# Mutational notes on a three-helix minibinder against the NicS C-terminal domain

The target was the C-terminal domain of the HTH-type transcriptional repressor NicS from an actinomycete. The binder was a 64-residue minibinder. All structures and binding effects described here are computed predictions, and nothing was measured.

Target sequence: MTPTRWAAAGIQSPFTRRVPTTSRRTASLLDDVLARGRASGELRGDVDAIDVHMLISSYCVFQVANAATFGFLFGRDMLAPDVRDRHRRILGDIVVGWLSA

Starting design: DFERLREEFKGMTPRERLRELAQHRYDVTKKSTLRFMELLRELRDNPGDDELAREAVDAWAEIF

In silico complex, binder last:
Amino acid sequence: MTPTRWAAAGIQSPFTRRVPTTSRRTASLLDDVLARGRASGELRGDVDAIDVHMLISSYCVFQVANAATFGFLFGRDMLAPDVRDRHRRILGDIVVGWLSA
Amino acid sequence: DFERLREEFKGMTPRERLRELAQHRYDVTKKSTLRFMELLRELRDNPGDDELAREAVDAWAEIF
Repeated sequence: MTPTRWAAAGIQSPFTRRVPTTSRRTASLLDDVLARGRASGELRGDVDAIDVHMLISSYCVFQVANAATFGFLFGRDMLAPDVRDRHRRILGDIVVGWLSA
Repeated sequence: DFERLREEFKGMTPRERLRELAQHRYDVTKKSTLRFMELLRELRDNPGDDELAREAVDAWAEIF
């Protein structure tokens, strides 16, 4: 619903107008990796770059936005370097395990 | 950074590239989310500051 609001009104969205180069290039590389993996049979064919970006963004946003609450409830500092390294490893495992055929 | 990542991809399997790309994206996205939250607090205290608004849009775009 939200993305079509600007298109329906004929207005270029602010995100299309100012998309950073890093995000665009990462999305292009991810498309290439997924396509090659699908062609080789190494990666599943029913997950696209948007699915992966959504997972990673949700994972990061949750950790930052809820760091205080999670720290209070579970005693884990989501912003500590060792916790960041732990979650970085876990995300890698999730993405590879999720997409492997 | 991004060009370094592309160079590291040479000789990697699709699974290895996927892991490296996901972990690189995690690093960038987490930094951008932290900066976005900081900019939101500054905008709350300085509504109408066009520079802060532009910086916030840029940081938000890096999250995705």

In the starting model, helix 2 of the binder did most of the work. Its L18, L21 and A22 lay against a greasy target surface that included L29, L30, V95 and L99. Around this surface, binder R15 paired with target E42, R19 with D93, and D27 with R88. Helix 1 added F2 and F9 against target L29, while helix 3 touched the target mainly near its end.

Each design below was compared with the template, meaning the best design so far. The template changed only where the text says so.

## Design 1: L18E, R19K, R25K, R54Q

In the template, L18 packed against target L43, V95 and L99. R19 formed a salt bridge with D93, R25 lay on I56, and R54 had no steady target contact. With all four mutations, computed binding went down sharply. The model gave no trustworthy placement, so the new contacts cannot be described. A likely reason is the charge that L18E placed in a greasy pocket, although the other mutations may have contributed.

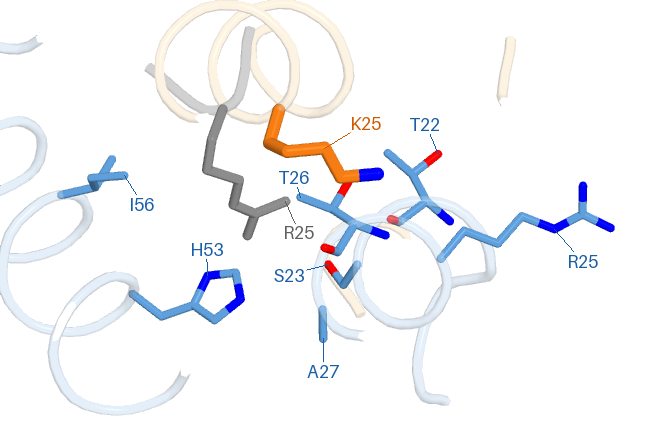
Close-up of R25K laid onto the earlier design's pose, near target T26 and I56, with the old side chain in gray, the new one in orange and target residues in blue. In every panel, a dashed line is a polar contact in that particular model; only those that persist from model to model count as bonds in the text.

## Design 2: Q23L, R54K

Q23 packed on target R88 and hydrogen-bonded to both its side chain and its backbone, whereas R54 had no steady contact. Computed binding was essentially unchanged. L23 still packed on R88 but had lost the hydrogen bonds, and K54 touched nothing steadily. The contacts do not show what made up for that loss.

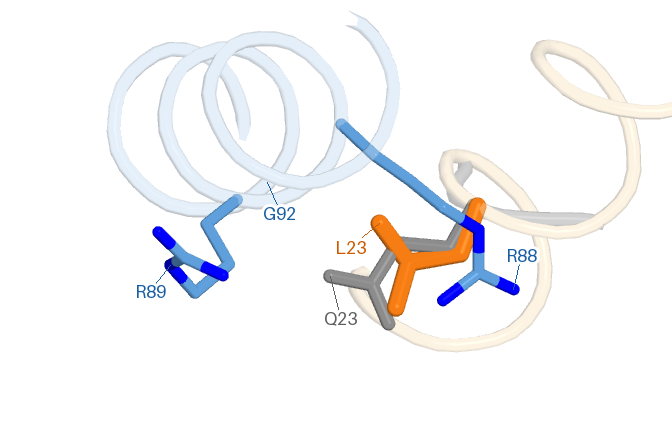
Close-up of Q23L beside target R88, R89 and G92.

## Design 3: F2R, L21A, A22G, R25A

F2 packed on target R25 and L29, L21 on T26, L29 and L30, A22 on V95, and R25 on I56. This design was predicted to bind about as well as the template. R2 hydrogen-bonded to S28, A21 kept only L29, G22 made only faint contacts, and A25 packed on T26 and I56. The new hydrogen bond may have helped offset the smaller greasy surface.

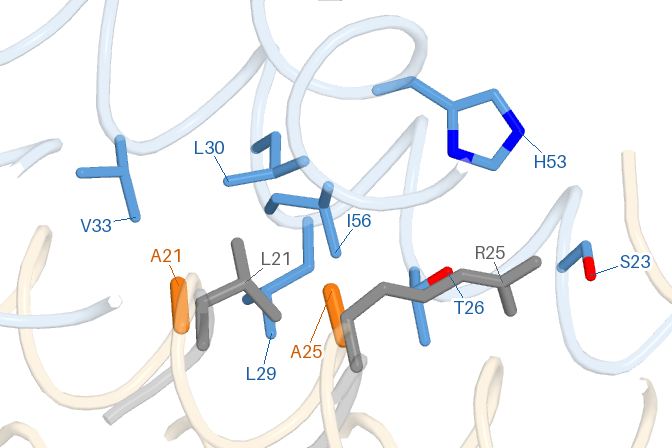
Close-up of R25A and L21A among target T26, L29, L30 and I56.

## Design 4: R6W, T29Y

R6 only grazed target L29, and T29 packed on C60. Together, the two mutations were predicted to diminish binding. This happened even though W6 now packed on V33 and R36, and Y29 packed on S57 and C60 with a hydrogen bond to S57. The contacts do not explain the loss; the cost of fitting two large aromatic side chains is one possibility.

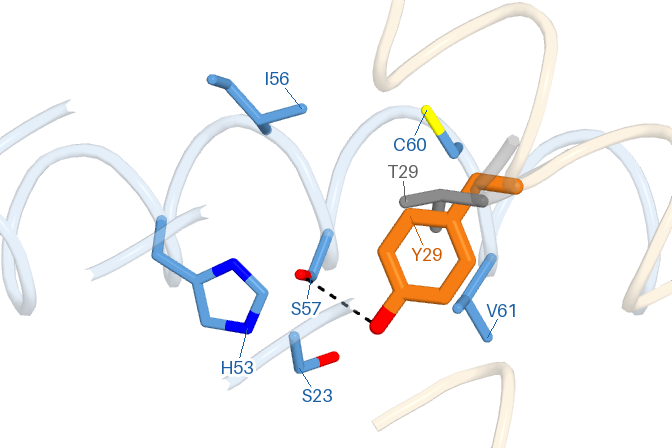
Close-up of T29Y near target S57 and C60.

## Design 5: Y26N, R54E

Y26 spread over target Y59, C60, R84, H87, R88 and L91 and hydrogen-bonded to Q63. R54 again had no steady contact. The pair was predicted to boost binding, and both mutations were carried into the template. N26 kept only C60, R88 and L91, while E54 came loosely near target R18. Replacing a positive charge with a negative one near that arginine may have helped, but the two mutations were not separated.

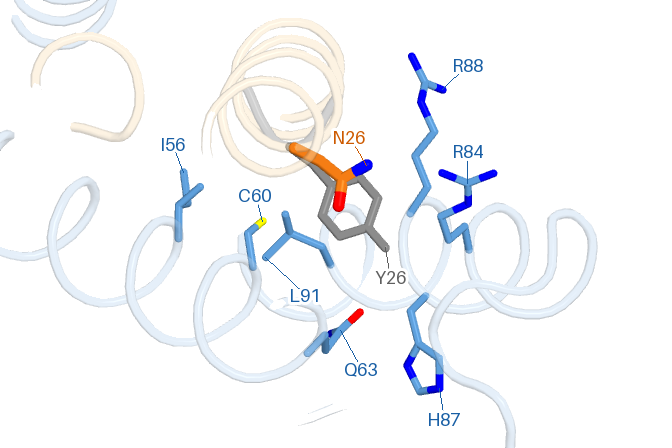
Close-up of Y26N near target C60, Q63, R84, R88 and L91.

## Design 6: F9Y, L18E, L21V, T33D

F9 lightly touched target L29 and V33, L18 packed on L43, V95 and L99, L21 on L29 and L30, and T33 on V64. Computed binding fell heavily, and again no reliable placement emerged. Acidic side chains at 18 and 33 would both face greasy target residues, which probably hurt. L18E was also present in design 1, which fared just as badly.

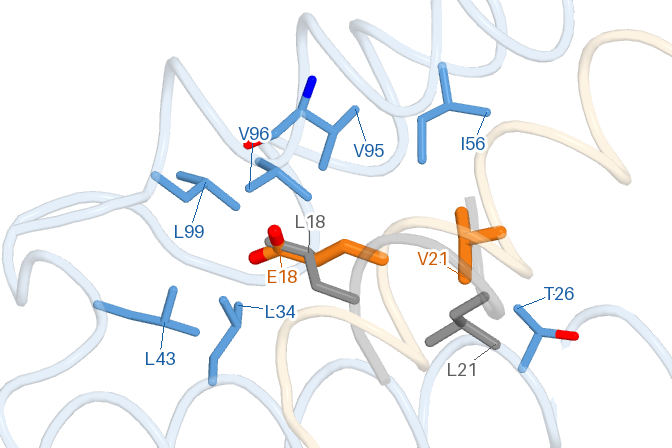
Close-up of L18E and L21V laid onto the earlier design's pose, near target L43, V95 and L99.

## Design 7: A22V, L34I

A22 packed on target V95, and L34 on V64 and L79. Computed binding held level. V22 reached I56 and L91 as well as V95, but I34 kept only V64, and Q23 lost its hydrogen bond to the backbone of R88. The gains and losses may simply have cancelled out.

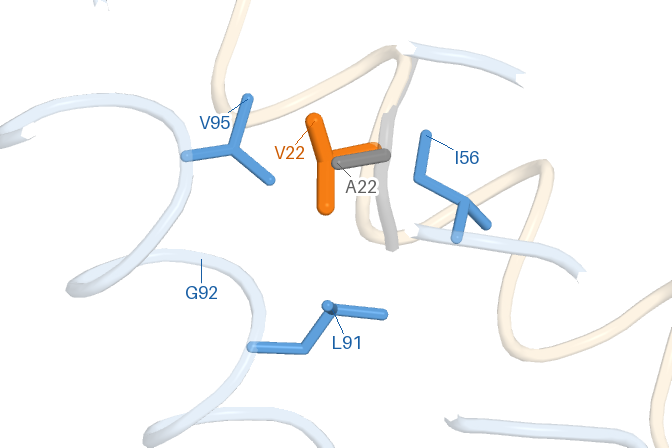
Close-up of A22V against target I56, L91 and V95.

## Design 8: R17H, V28I

Binder R17 packed on target V33 with its charge close to that of R36, while V28 barely met T22. The design was predicted to bind neither better nor worse. H17 kept V33 and hydrogen-bonded to R36, and I28 had no steady contact. A mostly neutral histidine should ease the clash of charges, yet no overall gain was predicted.

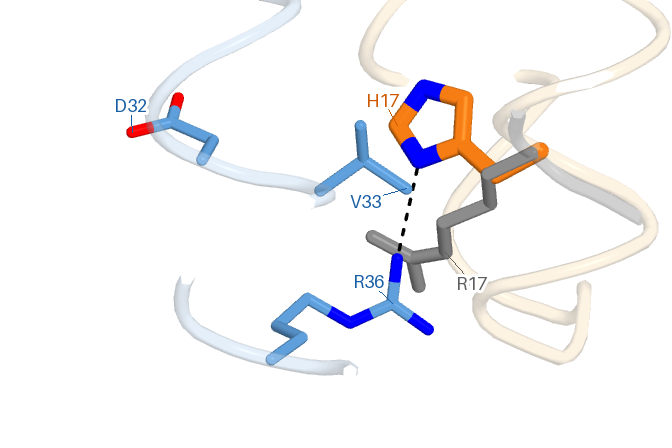
Close-up of R17H beside target D32, V33 and R36.

## Design 9: R17L, N26Q

Binder R17 made the same contacts as before, and N26 packed on target C60, R88 and L91. This time computed binding went down. L17 still packed on V33, and Q26 kept its neighbors while adding a hydrogen bond to the backbone of R88. Elsewhere, K30 lost its hydrogen bond to Q63, which may account for part of the drop.

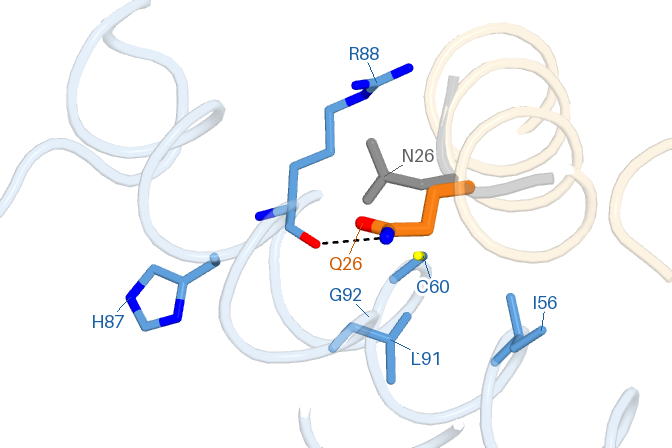
Close-up of N26Q near target C60, R88 and L91.

## Design 10: F2W, L5M, N26K, K30E

F2 packed on target R25 and L29, L5 on L29, and N26 on C60, R88 and L91. K30 packed on C60, Q63 and V64 and hydrogen-bonded to Q63. The combination was predicted to bind worse. W2 kept its contacts, M5 lost L29, K26 also touched H87, and E30 exchanged its bond to Q63 for a salt bridge with R84. K26 brought a positive charge close to R88, a plausible source of repulsion.

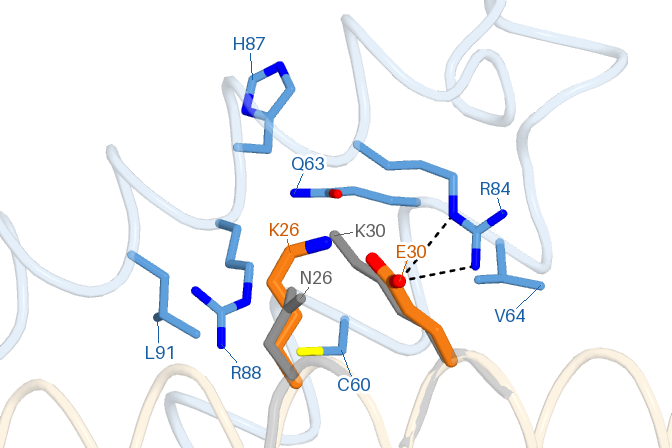
Close-up of N26K and K30E near target Q63, V64, R84 and R88.

## Design 11: R15L, Q23K

R15 held target E42 through a salt bridge and a hydrogen bond to its backbone, and also hydrogen-bonded to S100. Q23 packed on R88 and hydrogen-bonded to its backbone. Computed binding dropped. L15 packed on L43 and S100 but could not pair with E42, while K23 sat near the like charge of R88. Both changes look unfavorable on charge grounds, and their shares cannot be separated.

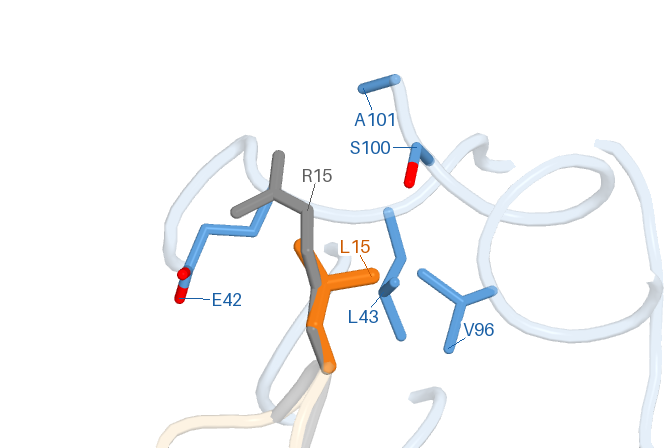
Close-up of R15L near target E42, L43, V96 and S100.

## Design 12: F2M, A22M

F2 packed on target R25 and L29, and A22 on V95. The pair was predicted to diminish binding greatly. M2 barely touched T26 and L29, whereas M22 packed on V52, I56 and V95. Because M22 gained contacts, its size may have been the problem at a tight spot, though F2M could share the blame.

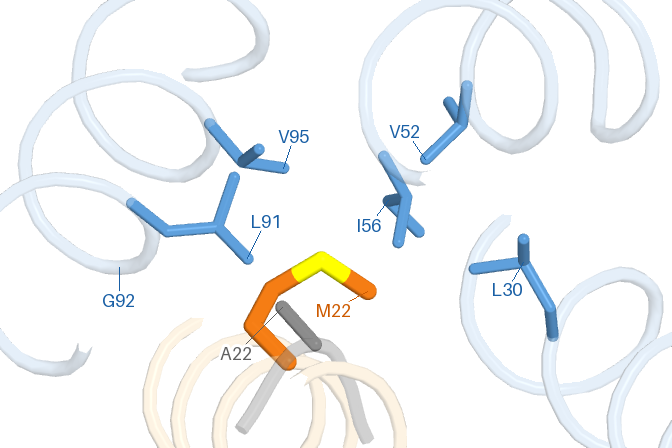
Close-up of A22M among target V52, I56 and V95.

## Design 13: L5T, A22G

L5 packed on target L29, and A22 on V95. Computed binding went down by a large margin. T5 had no steady contact, and G22 only brushed I56 and L91. Since A22G had also been present in design 3, which held level, the loss of L5's greasy contact is the likelier cause.

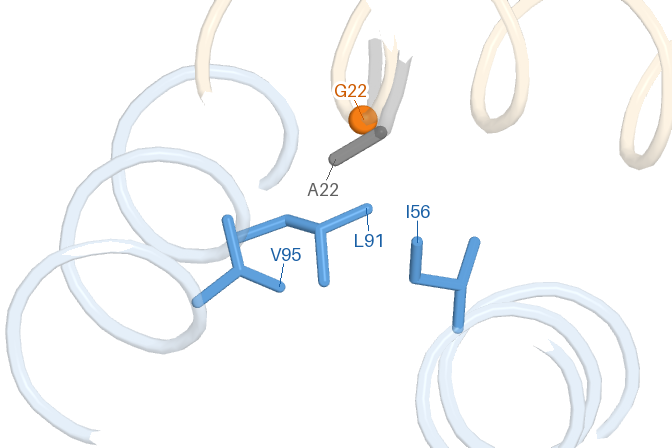
Close-up of A22G near target I56, L91 and V95.

## Design 14: E3D, P14G, T29I, A56V

P14 packed on target R36, G37 and E42, and T29 on C60, while E3 and A56 had no steady contact. Together the four were predicted to bind better, and all of them joined the template. G14 made a hydrogen bond to E42 through its own backbone, and I29 packed on S57 and C60. D3 and V56 still touched nothing steadily, but R6 now paired with D32. The greasier I29 may suit C60, though no single mutation can be credited.

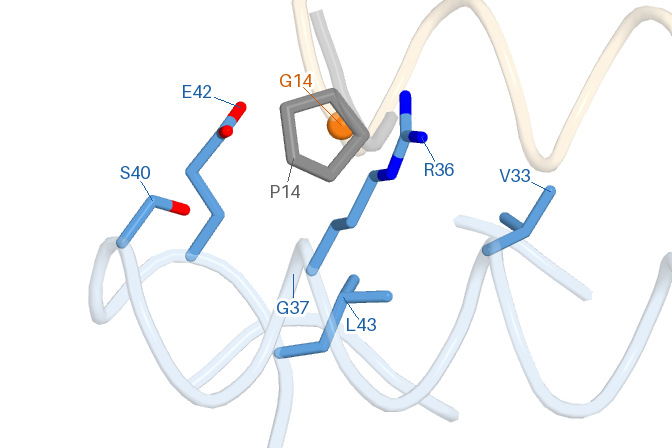
Close-up of P14G near target R36, G37 and E42.

## Design 15: A22T, V57I

A22 packed on target V95, and V57 had no steady contact. The predicted effect was negligible. T22 packed on I56, L91 and V95, and I57 only grazed target R17 and R18. Q23 lost its hydrogen bond to the backbone of R88, which may have offset the wider contact of T22.

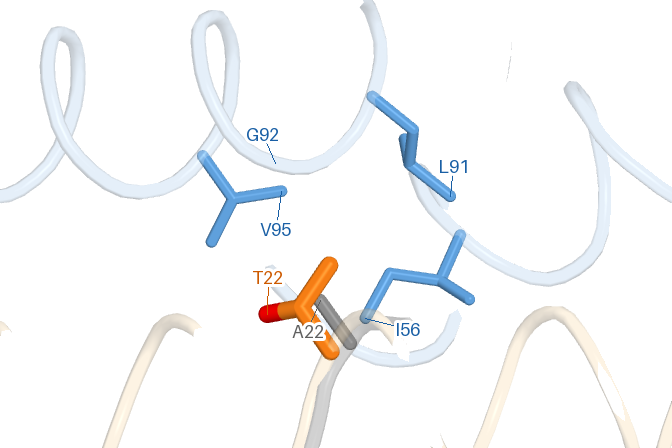
Close-up of A22T against target I56, L91 and V95.

## Design 16: F9M, R17W, Q23N, L34W

F9 packed on target L29 and V33, binder R17 on V33 near R36, and L34 on V64 and L79. Q23 packed on R88 and hydrogen-bonded to its backbone. The set was predicted to bind worse. W17 packed on D32, V33 and R36, and W34 kept its neighbors, but N23 retained only packing and M9 barely met R36. Losing the greasy contacts of F9 probably mattered.

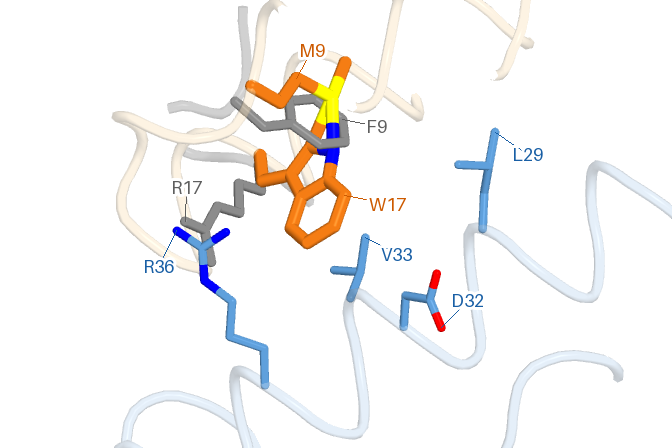
Close-up of R17W and F9M near target L29, D32, V33 and R36.

## Design 17: A22L, D27Y, T33R, E62I

A22 packed on target V95, D27 formed a salt bridge with R88, T33 packed on V61 and V64, and E62 barely touched P20 and T22. Computed binding collapsed, with no dependable placement to examine. D27Y removed the negative charge facing R88, a likely contributor among four candidates.

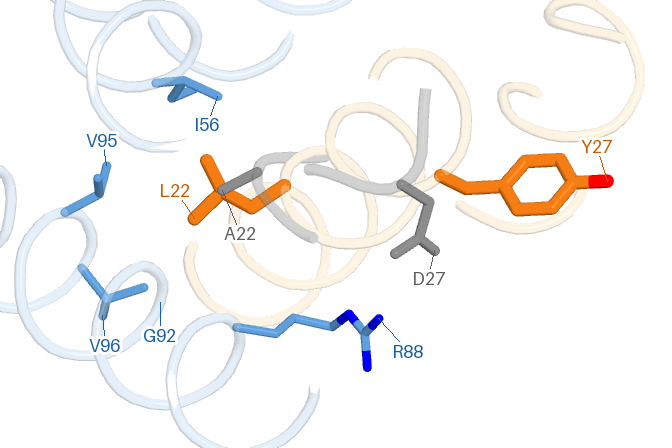
Close-up of A22L and D27Y near target I56, R88 and V95.

## Design 18: R6S, R17Y, E62V, I63K

R6 packed on target L29 and paired with D32, and binder R17 packed on V33 near R36. E62 and I63 made only faint contacts. The design was predicted to bind far worse. S6 barely touched L29, Y17 kept V33, V62 grazed S23, and K63 packed on V61. The lost salt bridge to D32 is a plausible cause, but not an isolated one.

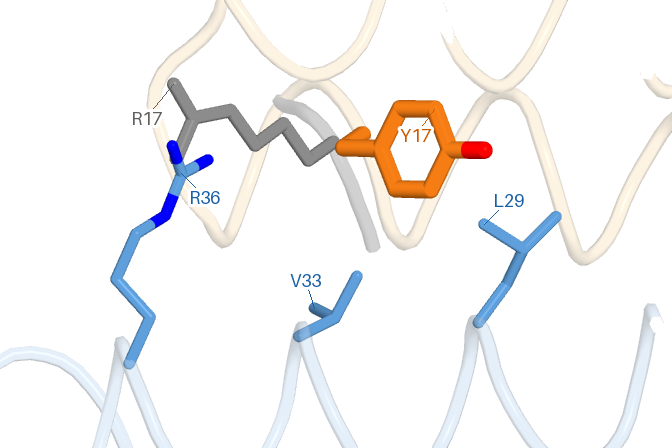
Close-up of R17Y near target L29, V33 and R36.

## Design 19: A22T, A61L

A22 packed on target V95, and A61 barely touched P20 and S23. The pair was predicted to boost binding, and both mutations entered the template. T22 packed on I56, L91 and V95, L61 packed on target R17, and E54 gained a hydrogen bond to the backbone of Q12. Because A22T had held level alongside V57I, A61L probably contributed, perhaps through its larger greasy surface.

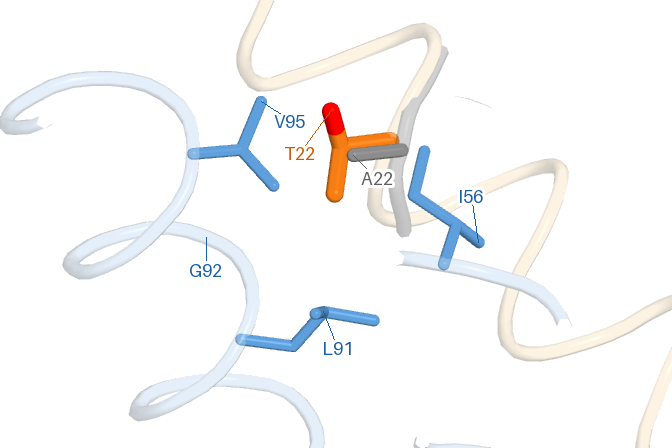
Close-up of A22T beside target I56, L91, G92 and V95.

## The final design

Design 19 was the best overall and was predicted to bind far better than the starting design. It carried E3D, P14G, A22T, Y26N, T29I, R54E, A56V and A61L.

Final design: DFDRLREEFKGMTGRERLRELTQHRNDVIKKSTLRFMELLRELRDNPGDDELAEEVVDAWLEIF

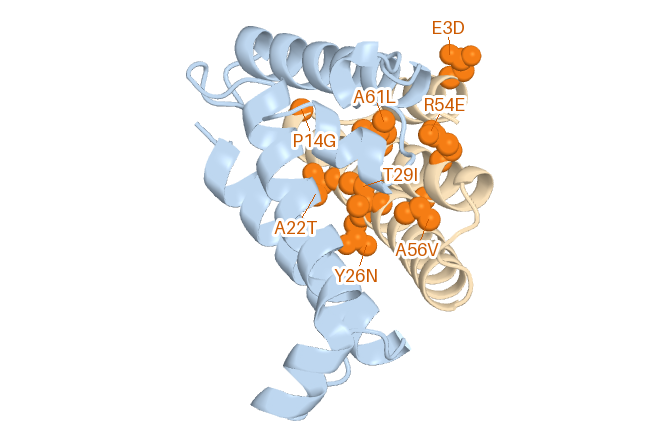
The whole final complex, with the target in pale blue, the binder in pale orange and the side chains that differ from the start as orange spheres.

## What this target wants from a binder

The predictions favor a greasy ridge on helix 2. L18 should stay greasy, since both designs with glutamate there fell sharply. Position 22 seems to want a small side chain: valine and threonine were tolerated, while the designs with methionine or leucine did badly. Glycine gave mixed results.

On helix 1, L5 and F9 appear to need greasy side chains facing target L29 and V33. F2 is less clear, because arginine there held level in one combination.

Charges should match the rim. The predictions favor keeping R15 for E42, R19 for D93, D27 for R88 and R6 for D32, although each was tested only in company. Added positive charge near target R88 is best avoided, as lysine at 23 or 26 coincided with losses. At binder position 17, histidine held level, while leucine, tryptophan and tyrosine appeared in weaker designs.

Asparagine at 26, isoleucine at 29, glutamate at 54 and leucine at 61 all arrived in improved combinations. On helix 3, the last two fit a general preference for acidic or greasy side chains near target R17, but their separate contributions remain unknown.